Nanobody mutants against an Actinoplanes RCK C-terminal domain-containing protein

The target was an RCK C-terminal domain-containing protein from Actinoplanes, possibly a single domain of it.

Target sequence: MTWLEFALLHADEPCTVRVQTPGSGTVPVGPCVIAHRETGTTVLCPPDTEAPPGTRIILPAGETVEVVGAHHLDPAGTRLPEHRQFDVVR

Starting nanobody, numbered sequentially along the chain: EVQLVESGGGLVQPGGSLRLSCAASGFTSGSYGMGWFRQAPGQEREFVAWILSDGDVVYYSDSAKGRFTISRDNAKNTVYLQMNSLKPEDTGVYFCAKREKDYYTRRPRISWGQGTQVTVSS

Computed backbone of the complex, before any changes:
Amino acid sequence: MTWLEFALLHADEPCTVRVQTPGSGTVPVGPCVIAHRETGTTVLCPPDTEAPPGTRIILPAGETVEVVGAHHLDPAGTRLPEHRQFDVVR
Amino acid sequence: EVQLVESGGGLVQPGGSLRLSCAASGFTSGSYGMGWFRQAPGQEREFVAWILSDGDVVYYSDSAKGRFTISRDNAKNTVYLQMNSLKPEDTGVYFCAKREKDYYTRRPRISWGQGTQVTVSS
């Protein structure tokens, strides 16, 4: 099962975010899943998503966040299909 | 409960086109969209296309990009899949799916149609 299939069929609220590009524009990225925890917010994205630390992401409600950590997660180590996880701050 | 009825399948030559329809009926509260999956004999069901509930955002599998277009008519509660440049590899049963959230339980729910056969052959 691909990330796209998982997010569309099983994730609670799949969404699209906008990721700022080096050229001052944004690109839509999805389906994504936003997870809010007491320790912070993470954005789970398709496995080909490029958003190194320092990249700004615009969430569906219009809030802008900044990537402070980026991880490529592999099915061998998780219960989820291959994806990218971004730790973000306001 | 939601009921989904697909139509528009058939036999077509390579390079041809078909338009699939999926009419949804029944009460729902909250929807996360509708889409299409397909299944060839002996294969697992695979993703084709999805449209989110407001109609602004669409997703395609790599095999569908550039050839297929998903759309929705909210007044008719119907989703369409326009399939162009069809190939023998597109042969299979095409299933409509609708994802919704049960208001009382807040659990996601997936409804599937019975499927419509698409055959691409000379």

All structures and binding effects described here were predicted by computation, and none was measured.

For D56I/V57N/P108Y/R109Y, the predicted effect on binding was favorable relative to the starting nanobody. In CDR2, V57 had only grazed target T16, whereas N57 hydrogen-bonded to it, an amide being a natural partner for a threonine. In CDR3, position 108 traded a glancing contact with target H10 for one with target D12. Positions 56 and 109 made no lasting contact before or after. The new hydrogen bond was a plausible source of the gain, though it was not tested alone. This mutant became the baseline.

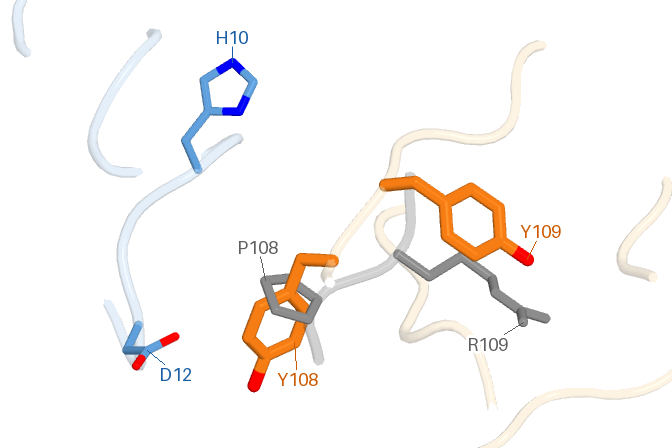
P108Y and R109Y near target H10 and D12, with old side chains in gray, new ones in orange and target residues in blue. In every panel, a dashed line is a polar contact in that particular model; a bond that most other predictions lack is treated as absent in the text.

S53R/I110V made the nanobody a more potent binder than the baseline in the prediction. S53 in CDR2 had not engaged the target, but the longer, positively charged R53 formed a salt bridge with target E13. V110 in CDR3 sat against target L9, as the isoleucine had. Binder N57 also settled against target T16, and binder Y59 gained a hydrogen bond to the backbone of target C15. Both mutations were carried forward.

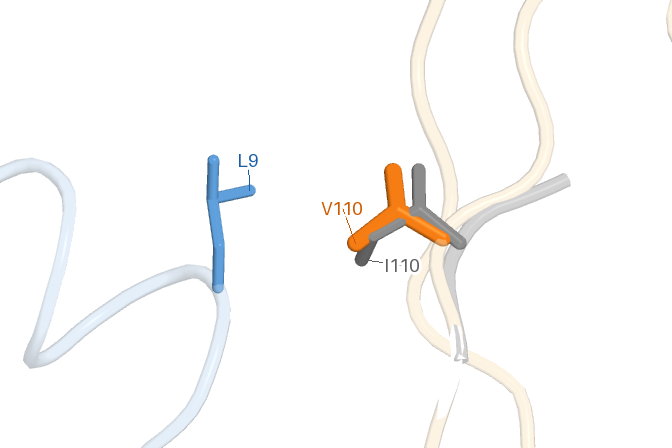
I110V beside target L9.

After R53S/I56D, the computed affinity was lower. Restoring these starting CDR2 residues removed the salt bridge to target E13, while position 56 stayed out of contact. Binder L52 also lost its packing against target P14, and binder Y59 its bond to the target C15 backbone, so the loop may have been less well seated overall. The baseline was kept.

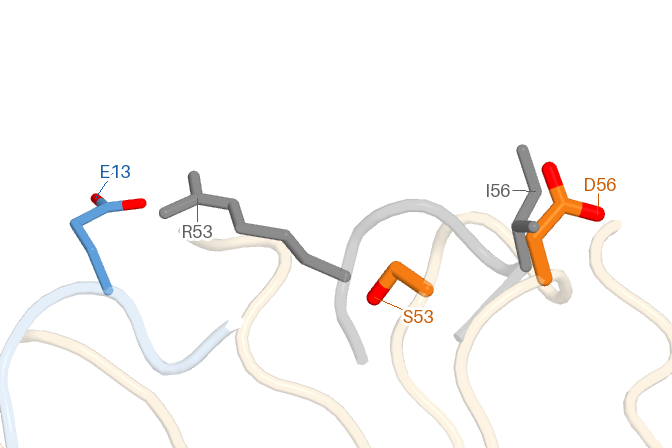
R53S and I56D with target E13.

In the L52D/R99T/Y108F mutant, predicted recognition of the target was far poorer than in the baseline. No reliable bound structure emerged, leaving only the old contacts to interpret. R99 in CDR3 had hydrogen-bonded to the backbone of target L8, L9 and A11, which threonine was probably too short to do. L52D put a charge where leucine had lain against target P14 and C15, and Y108F removed a hydroxyl near target D12. The mutant was dropped.

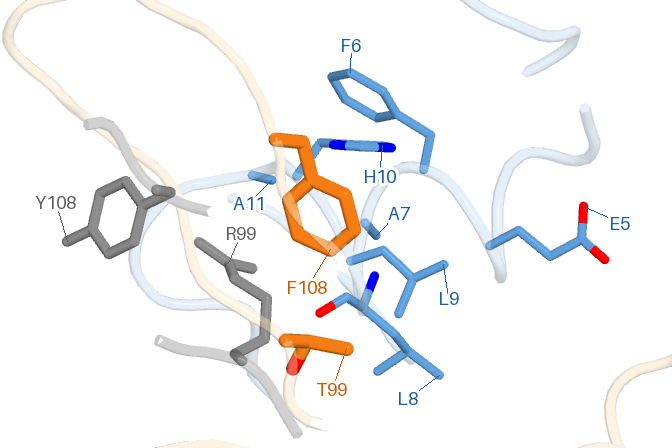
R99T and Y108F laid onto the earlier design's pose, with target residues E5 through A11.

Between the baseline and L52V/Y59F/Y108H/V110D, the better predicted binder was the baseline by far. The mutant could not be placed on the target with confidence. Y59 in CDR2 had hydrogen-bonded to target T16 and the C15 backbone, and phenylalanine lacks the hydroxyl for such bonds. V110D set a carboxylate beside hydrophobic target L9. Either could have been costly, as could the smaller side chains at 52 and 108.

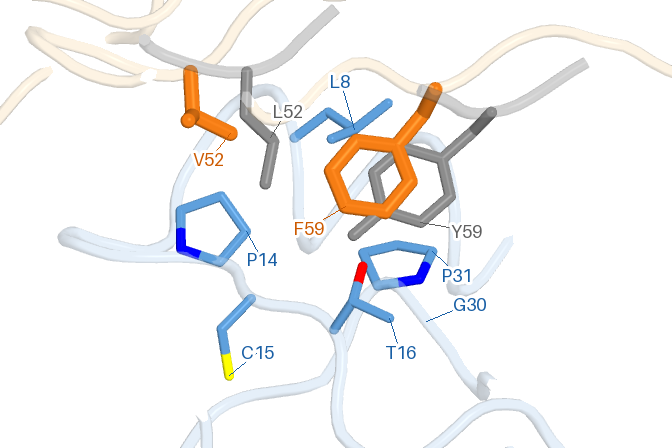
Y59F and L52V with target L8, P14, C15, T16, G30 and P31.

For N57R/Y59F/Y108K, the computed verdict on binding was strongly unfavorable, and the binding mode was left uncertain. Both binder partners of target T16 changed together, with a long cation replacing the compact amide at 57 and the hydroxyl disappearing at 59. Lysine at 108 might in principle have paired with target D12, but it did not rescue the combination.

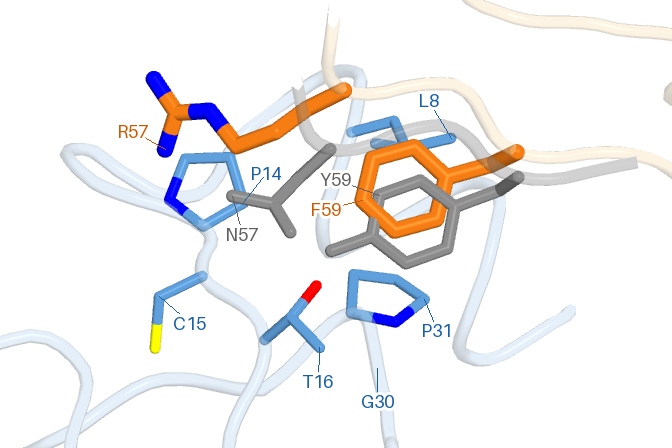
Y59F and N57R among target L8, P14 to T16, G30 and P31.

L52H/R53G/N57R/V110I was predicted to leave the nanobody much less potent at binding, and it yielded no dependable complex. Isoleucine at 110 had already packed against target L9 in earlier designs, so the CDR2 mutations were the likelier cause. They replaced the nonpolar partner of target P14 and C15, the charged partner of target E13 and a hydrogen-bonding partner of target T16.

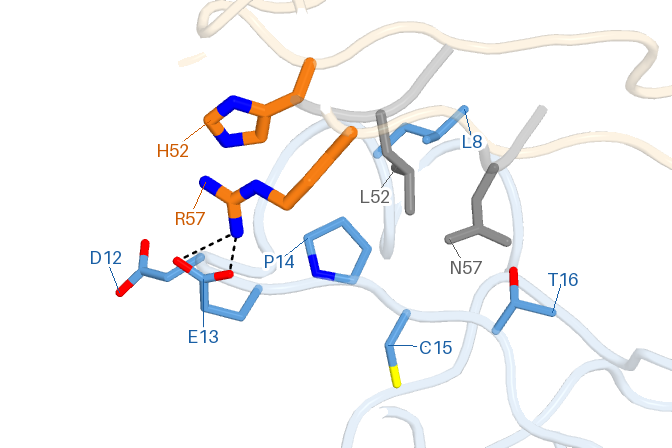
L52H and N57R with target L8 and D12 through T16.

After W50I/N57E/R99F/V110Y, the modelled affinity was far lower, with no trustworthy placement on the target. Binder W50 in CDR2, along with R99 and V110, had covered the helical patch formed by target L8 and L9. Their replacements were largely hydrophobic, which suggested that this patch also called for the right shape and for backbone hydrogen bonds. N57E altered the partner of target T16 as well, so the loss could not be assigned to one site.

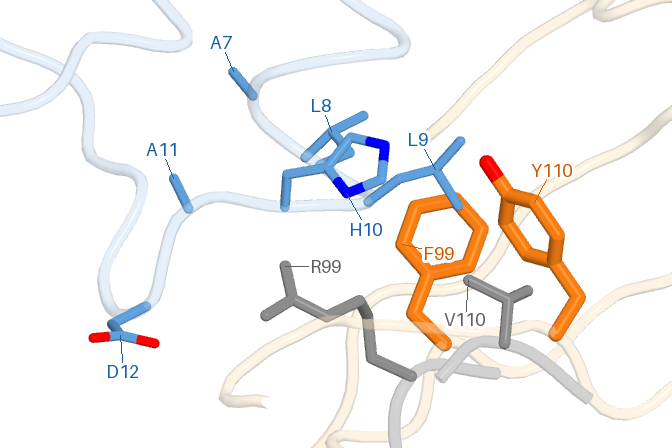
R99F and V110Y with target residues A7 through D12.

In R53N/Y59F/R99Y, computed recognition fell far below that of the baseline, and no convincing complex was obtained. The mutant gave up the charge that had paired with target E13, the hydroxyl facing target C15 and T16, and the guanidinium at 99. A tyrosine hydroxyl was probably a poor substitute for arginine, which can donate to several backbone carbonyls at once.

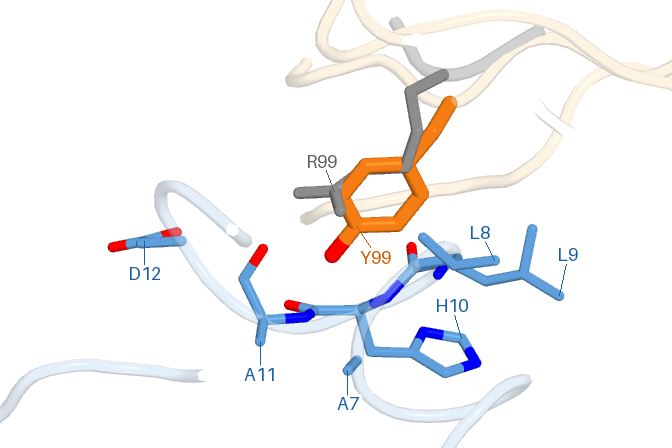
R99Y superposed on the earlier design's pose, with target A7 through D12.

Of the baseline and S31N/K101R/Y104R, the mutant was predicted to bind better. In CDR3, R101 brushed target D12, where K101 had made no lasting contact. Position 31 in CDR1 and position 104 in CDR3 remained off the interface. Added positive charge may have suited the acidic target, but the contacts changed too little to explain the gain. All three mutations entered the baseline.

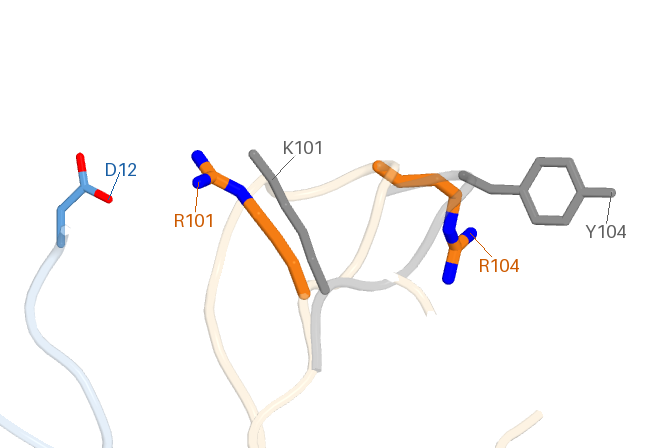
K101R and Y104R with target D12.

For S29F/G30S/G33D, the predicted verdict was favorable, although none of these CDR1 positions held a target contact before or after. Elsewhere, framework F47 gained packing against target E5, and binder Y59 a hydrogen bond to the target T16 backbone. Binder F37, L52 and N57 lost packing against target L9, C15 and T16, respectively. Replacing flexible glycines may have reshaped or stiffened the loop, but the contacts gave no direct explanation. This mutant became the baseline.

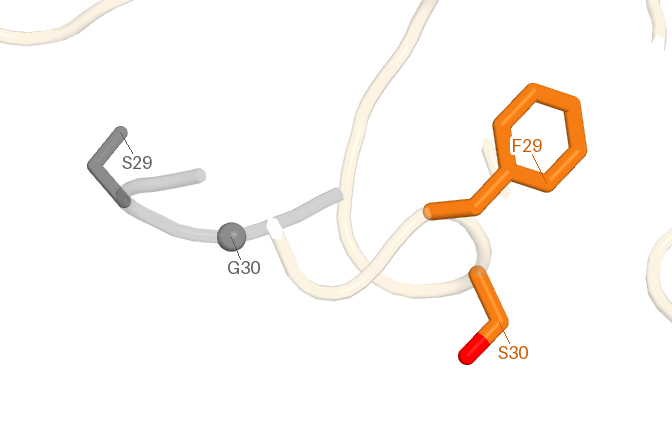
S29F and G30S, with the old binder laid onto the new pose and no target residue close enough to draw.

R99K/R101T/Y108V made for a much less potent binder in the model. In the baseline, R99 hydrogen-bonded to the backbone of target L8, L9, A11 and D12. Lysine kept the charge but bonded only to target L8 and A11. At target D12, the salt bridge from R101 became a hydrogen bond from T101, and the packing and hydrogen bond from Y108 vanished, leaving V108 against target H10 alone. Binder L52 also left target P14, and Y59 lost its bonds to the target backbone. The thinner polar network probably accounted for much of the loss.

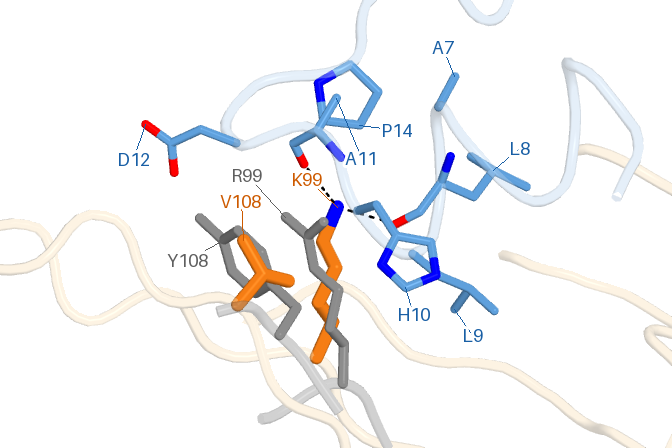
R99K and Y108V with target A7 through D12 and P14.

After L52F/N57T/V110Y, the expected affinity was much lower. F52 still lay against target P14 and Y110 against target L9, but T57 only skimmed target T16, without the hydrogen bond. Target L9 also lost binder W50 as a packing partner and gained binder Y108. The larger rings may have disturbed the fit, though their effect could not be separated from that of the lost bond.

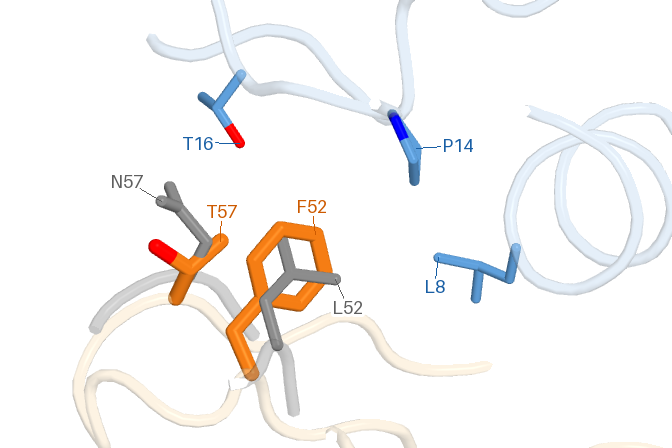
L52F and N57T with target L8, P14 and T16.

In W50I/N57H, modelled recognition was far poorer than in the baseline, and the nanobody found no well-defined position. Isoleucine offered much less surface than the tryptophan that had spanned target L8 and L9, and histidine may not have matched the geometry of asparagine at target T16. Both mutants carrying W50I fared badly, but both also changed position 57.

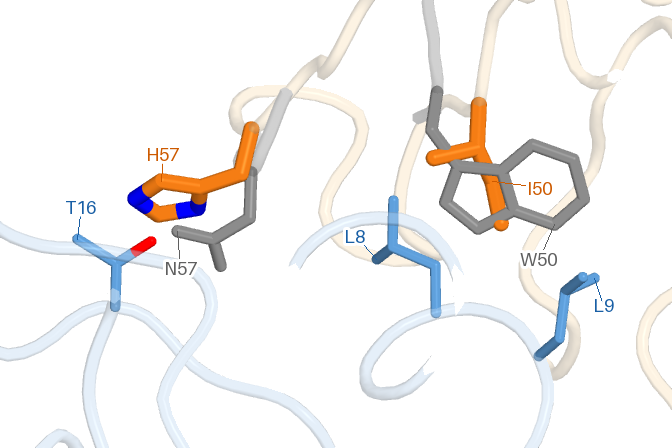
W50I and N57H with target L8, L9 and T16.

Between the baseline and R53S/N57T/V58T, the prediction favored the baseline as a binder. By this stage R53 no longer held its salt bridge to target E13, and neither it, S53 nor either residue at 58 engaged the target. The visible difference was that T57 again failed to hydrogen-bond to target T16, perhaps because threonine holds its polar group closer to the backbone.

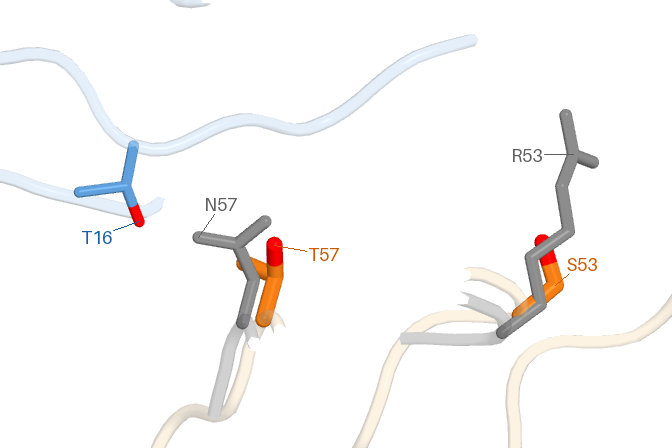
N57T and R53S with target T16.

For F29S/R106G/V110P, the computed effect on binding was unfavorable. Positions 29 and 106 were off the interface in both designs, and P110 still rested on target L9. Framework F37 gained packing against target E5 and L9, and the binder Y108 backbone bonded to target H10, but R101 lost its salt bridge to target D12. Glycine and proline may have shifted CDR3 enough to break that pairing.

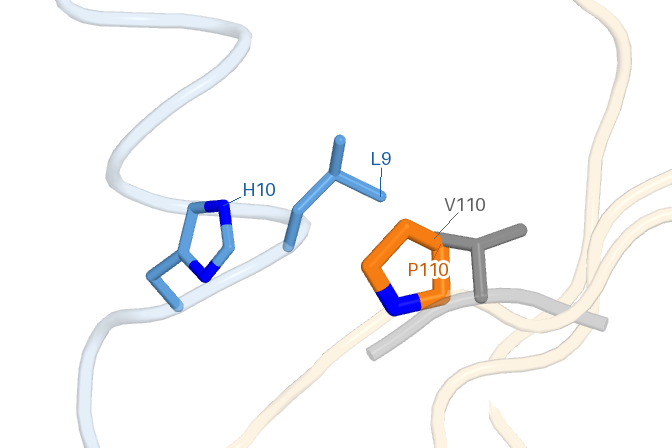
V110P with target L9 and H10.

W50Y/N57Q was predicted to render the nanobody far less potent at binding, despite new polar contacts. Y50 hydrogen-bonded to the backbone of target L8 and stayed packed against that residue, but no longer reached target L9. The longer Q57 bonded to the target T16 backbone, while binder Y59 lost its bonds to the backbone of target C15 and T16, and L52 came away from target P14. Added contacts from framework F37 and F47 to the target helix apparently did not make up for the disturbed CDR2.

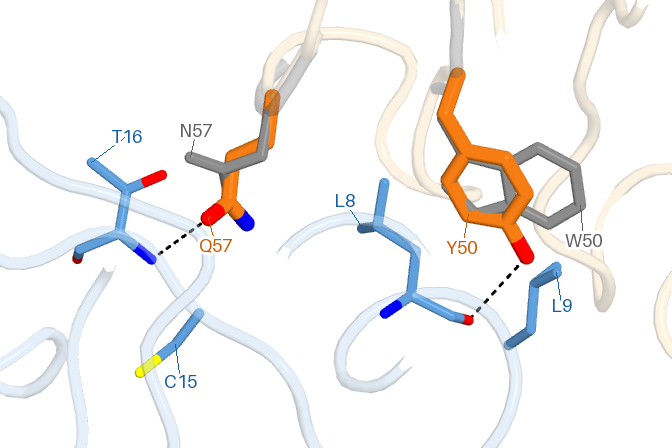
W50Y and N57Q with target L8, L9, C15 and T16.

After N57T/V58H/Y103S, the predicted affinity was lower. Positions 58 and 103 had no stable contact either way, and T57 once more reduced the hydrogen bond with target T16 to a light touch. Every mutant containing N57T lost this bond and fell behind the baseline, which pointed to a preference for asparagine, although N57T was never tested alone.

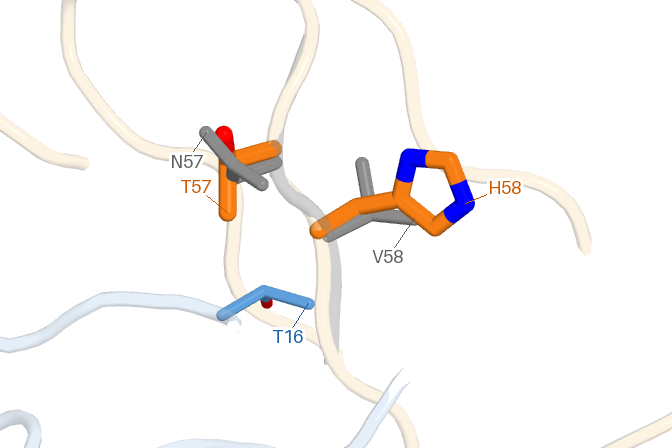
N57T and V58H with target T16.

In Y59F/R99F/Y108K, computed recognition was far poorer than in the baseline, and no credible bound arrangement was found. The mutations removed the groups that had bonded to the target backbone from both CDR2 and CDR3, along with the ring that had lain against target H10 and D12. Aromatic bulk alone at 59 and 99 was probably insufficient.

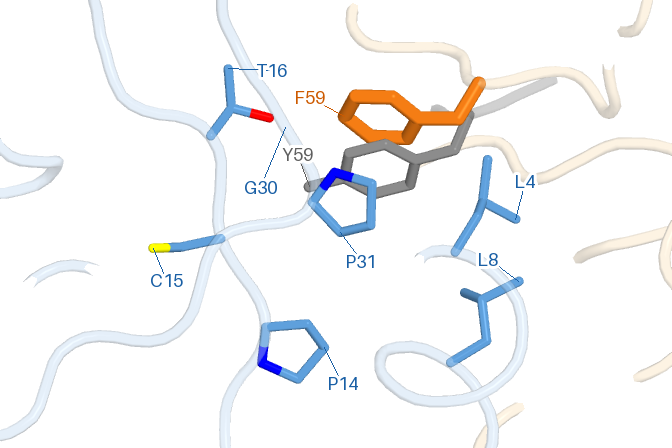
Y59F with target L4, L8, P14 to T16, G30 and P31.

The best design overall was the baseline reached with S29F/G30S/G33D. It carried S29F/G30S/S31N/G33D/S53R/D56I/V57N/K101R/Y104R/P108Y/R109Y/I110V, had a confidently modelled interface, and was predicted to bind far better than the starting nanobody.

Final sequence: EVQLVESGGGLVQPGGSLRLSCAASGFTFSNYDMGWFRQAPGQEREFVAWILRDGINVYYSDSAKGRFTISRDNAKNTVYLQMNSLKPEDTGVYFCAKRERDYRTRRYYVSWGQGTQVTVSS

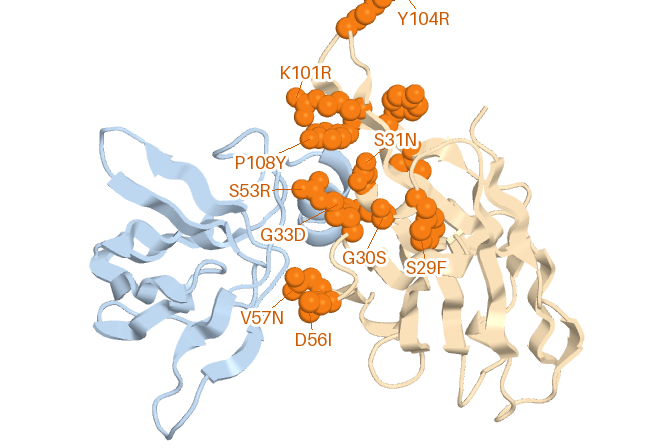
The whole final complex, with the target in pale blue, the binder in pale orange and side chains that differ from the start as orange spheres.

Taken together, the predictions favored a binder that covered the leucines of the target helix and hydrogen-bonded along the loop after it. The hydrophobic part came from aromatic F47 against target L4, E5 and L8, a broad W50 across target L8 and L9, and aliphatic V110 and L52 against target L9 and P14, respectively. The polar part favored arginine at 99 for the target backbone at the end of the helix, and a compact asparagine at 57 for target T16. Tyrosine at 59 served both roles, packing against target L8, G30 and P31 while bonding to target C15 and T16. Target D12 was best met by arginine at 101 and tyrosine at 108. The CDR1 mutations appeared to help indirectly.

The predictions disfavored mutants that removed the Y59 hydroxyl, replaced R99 even with lysine, shrank W50, exchanged N57, or placed acidic or aromatic residues at 52 or 110. Because every mutant combined several mutations, these preferences for individual positions remain inferences.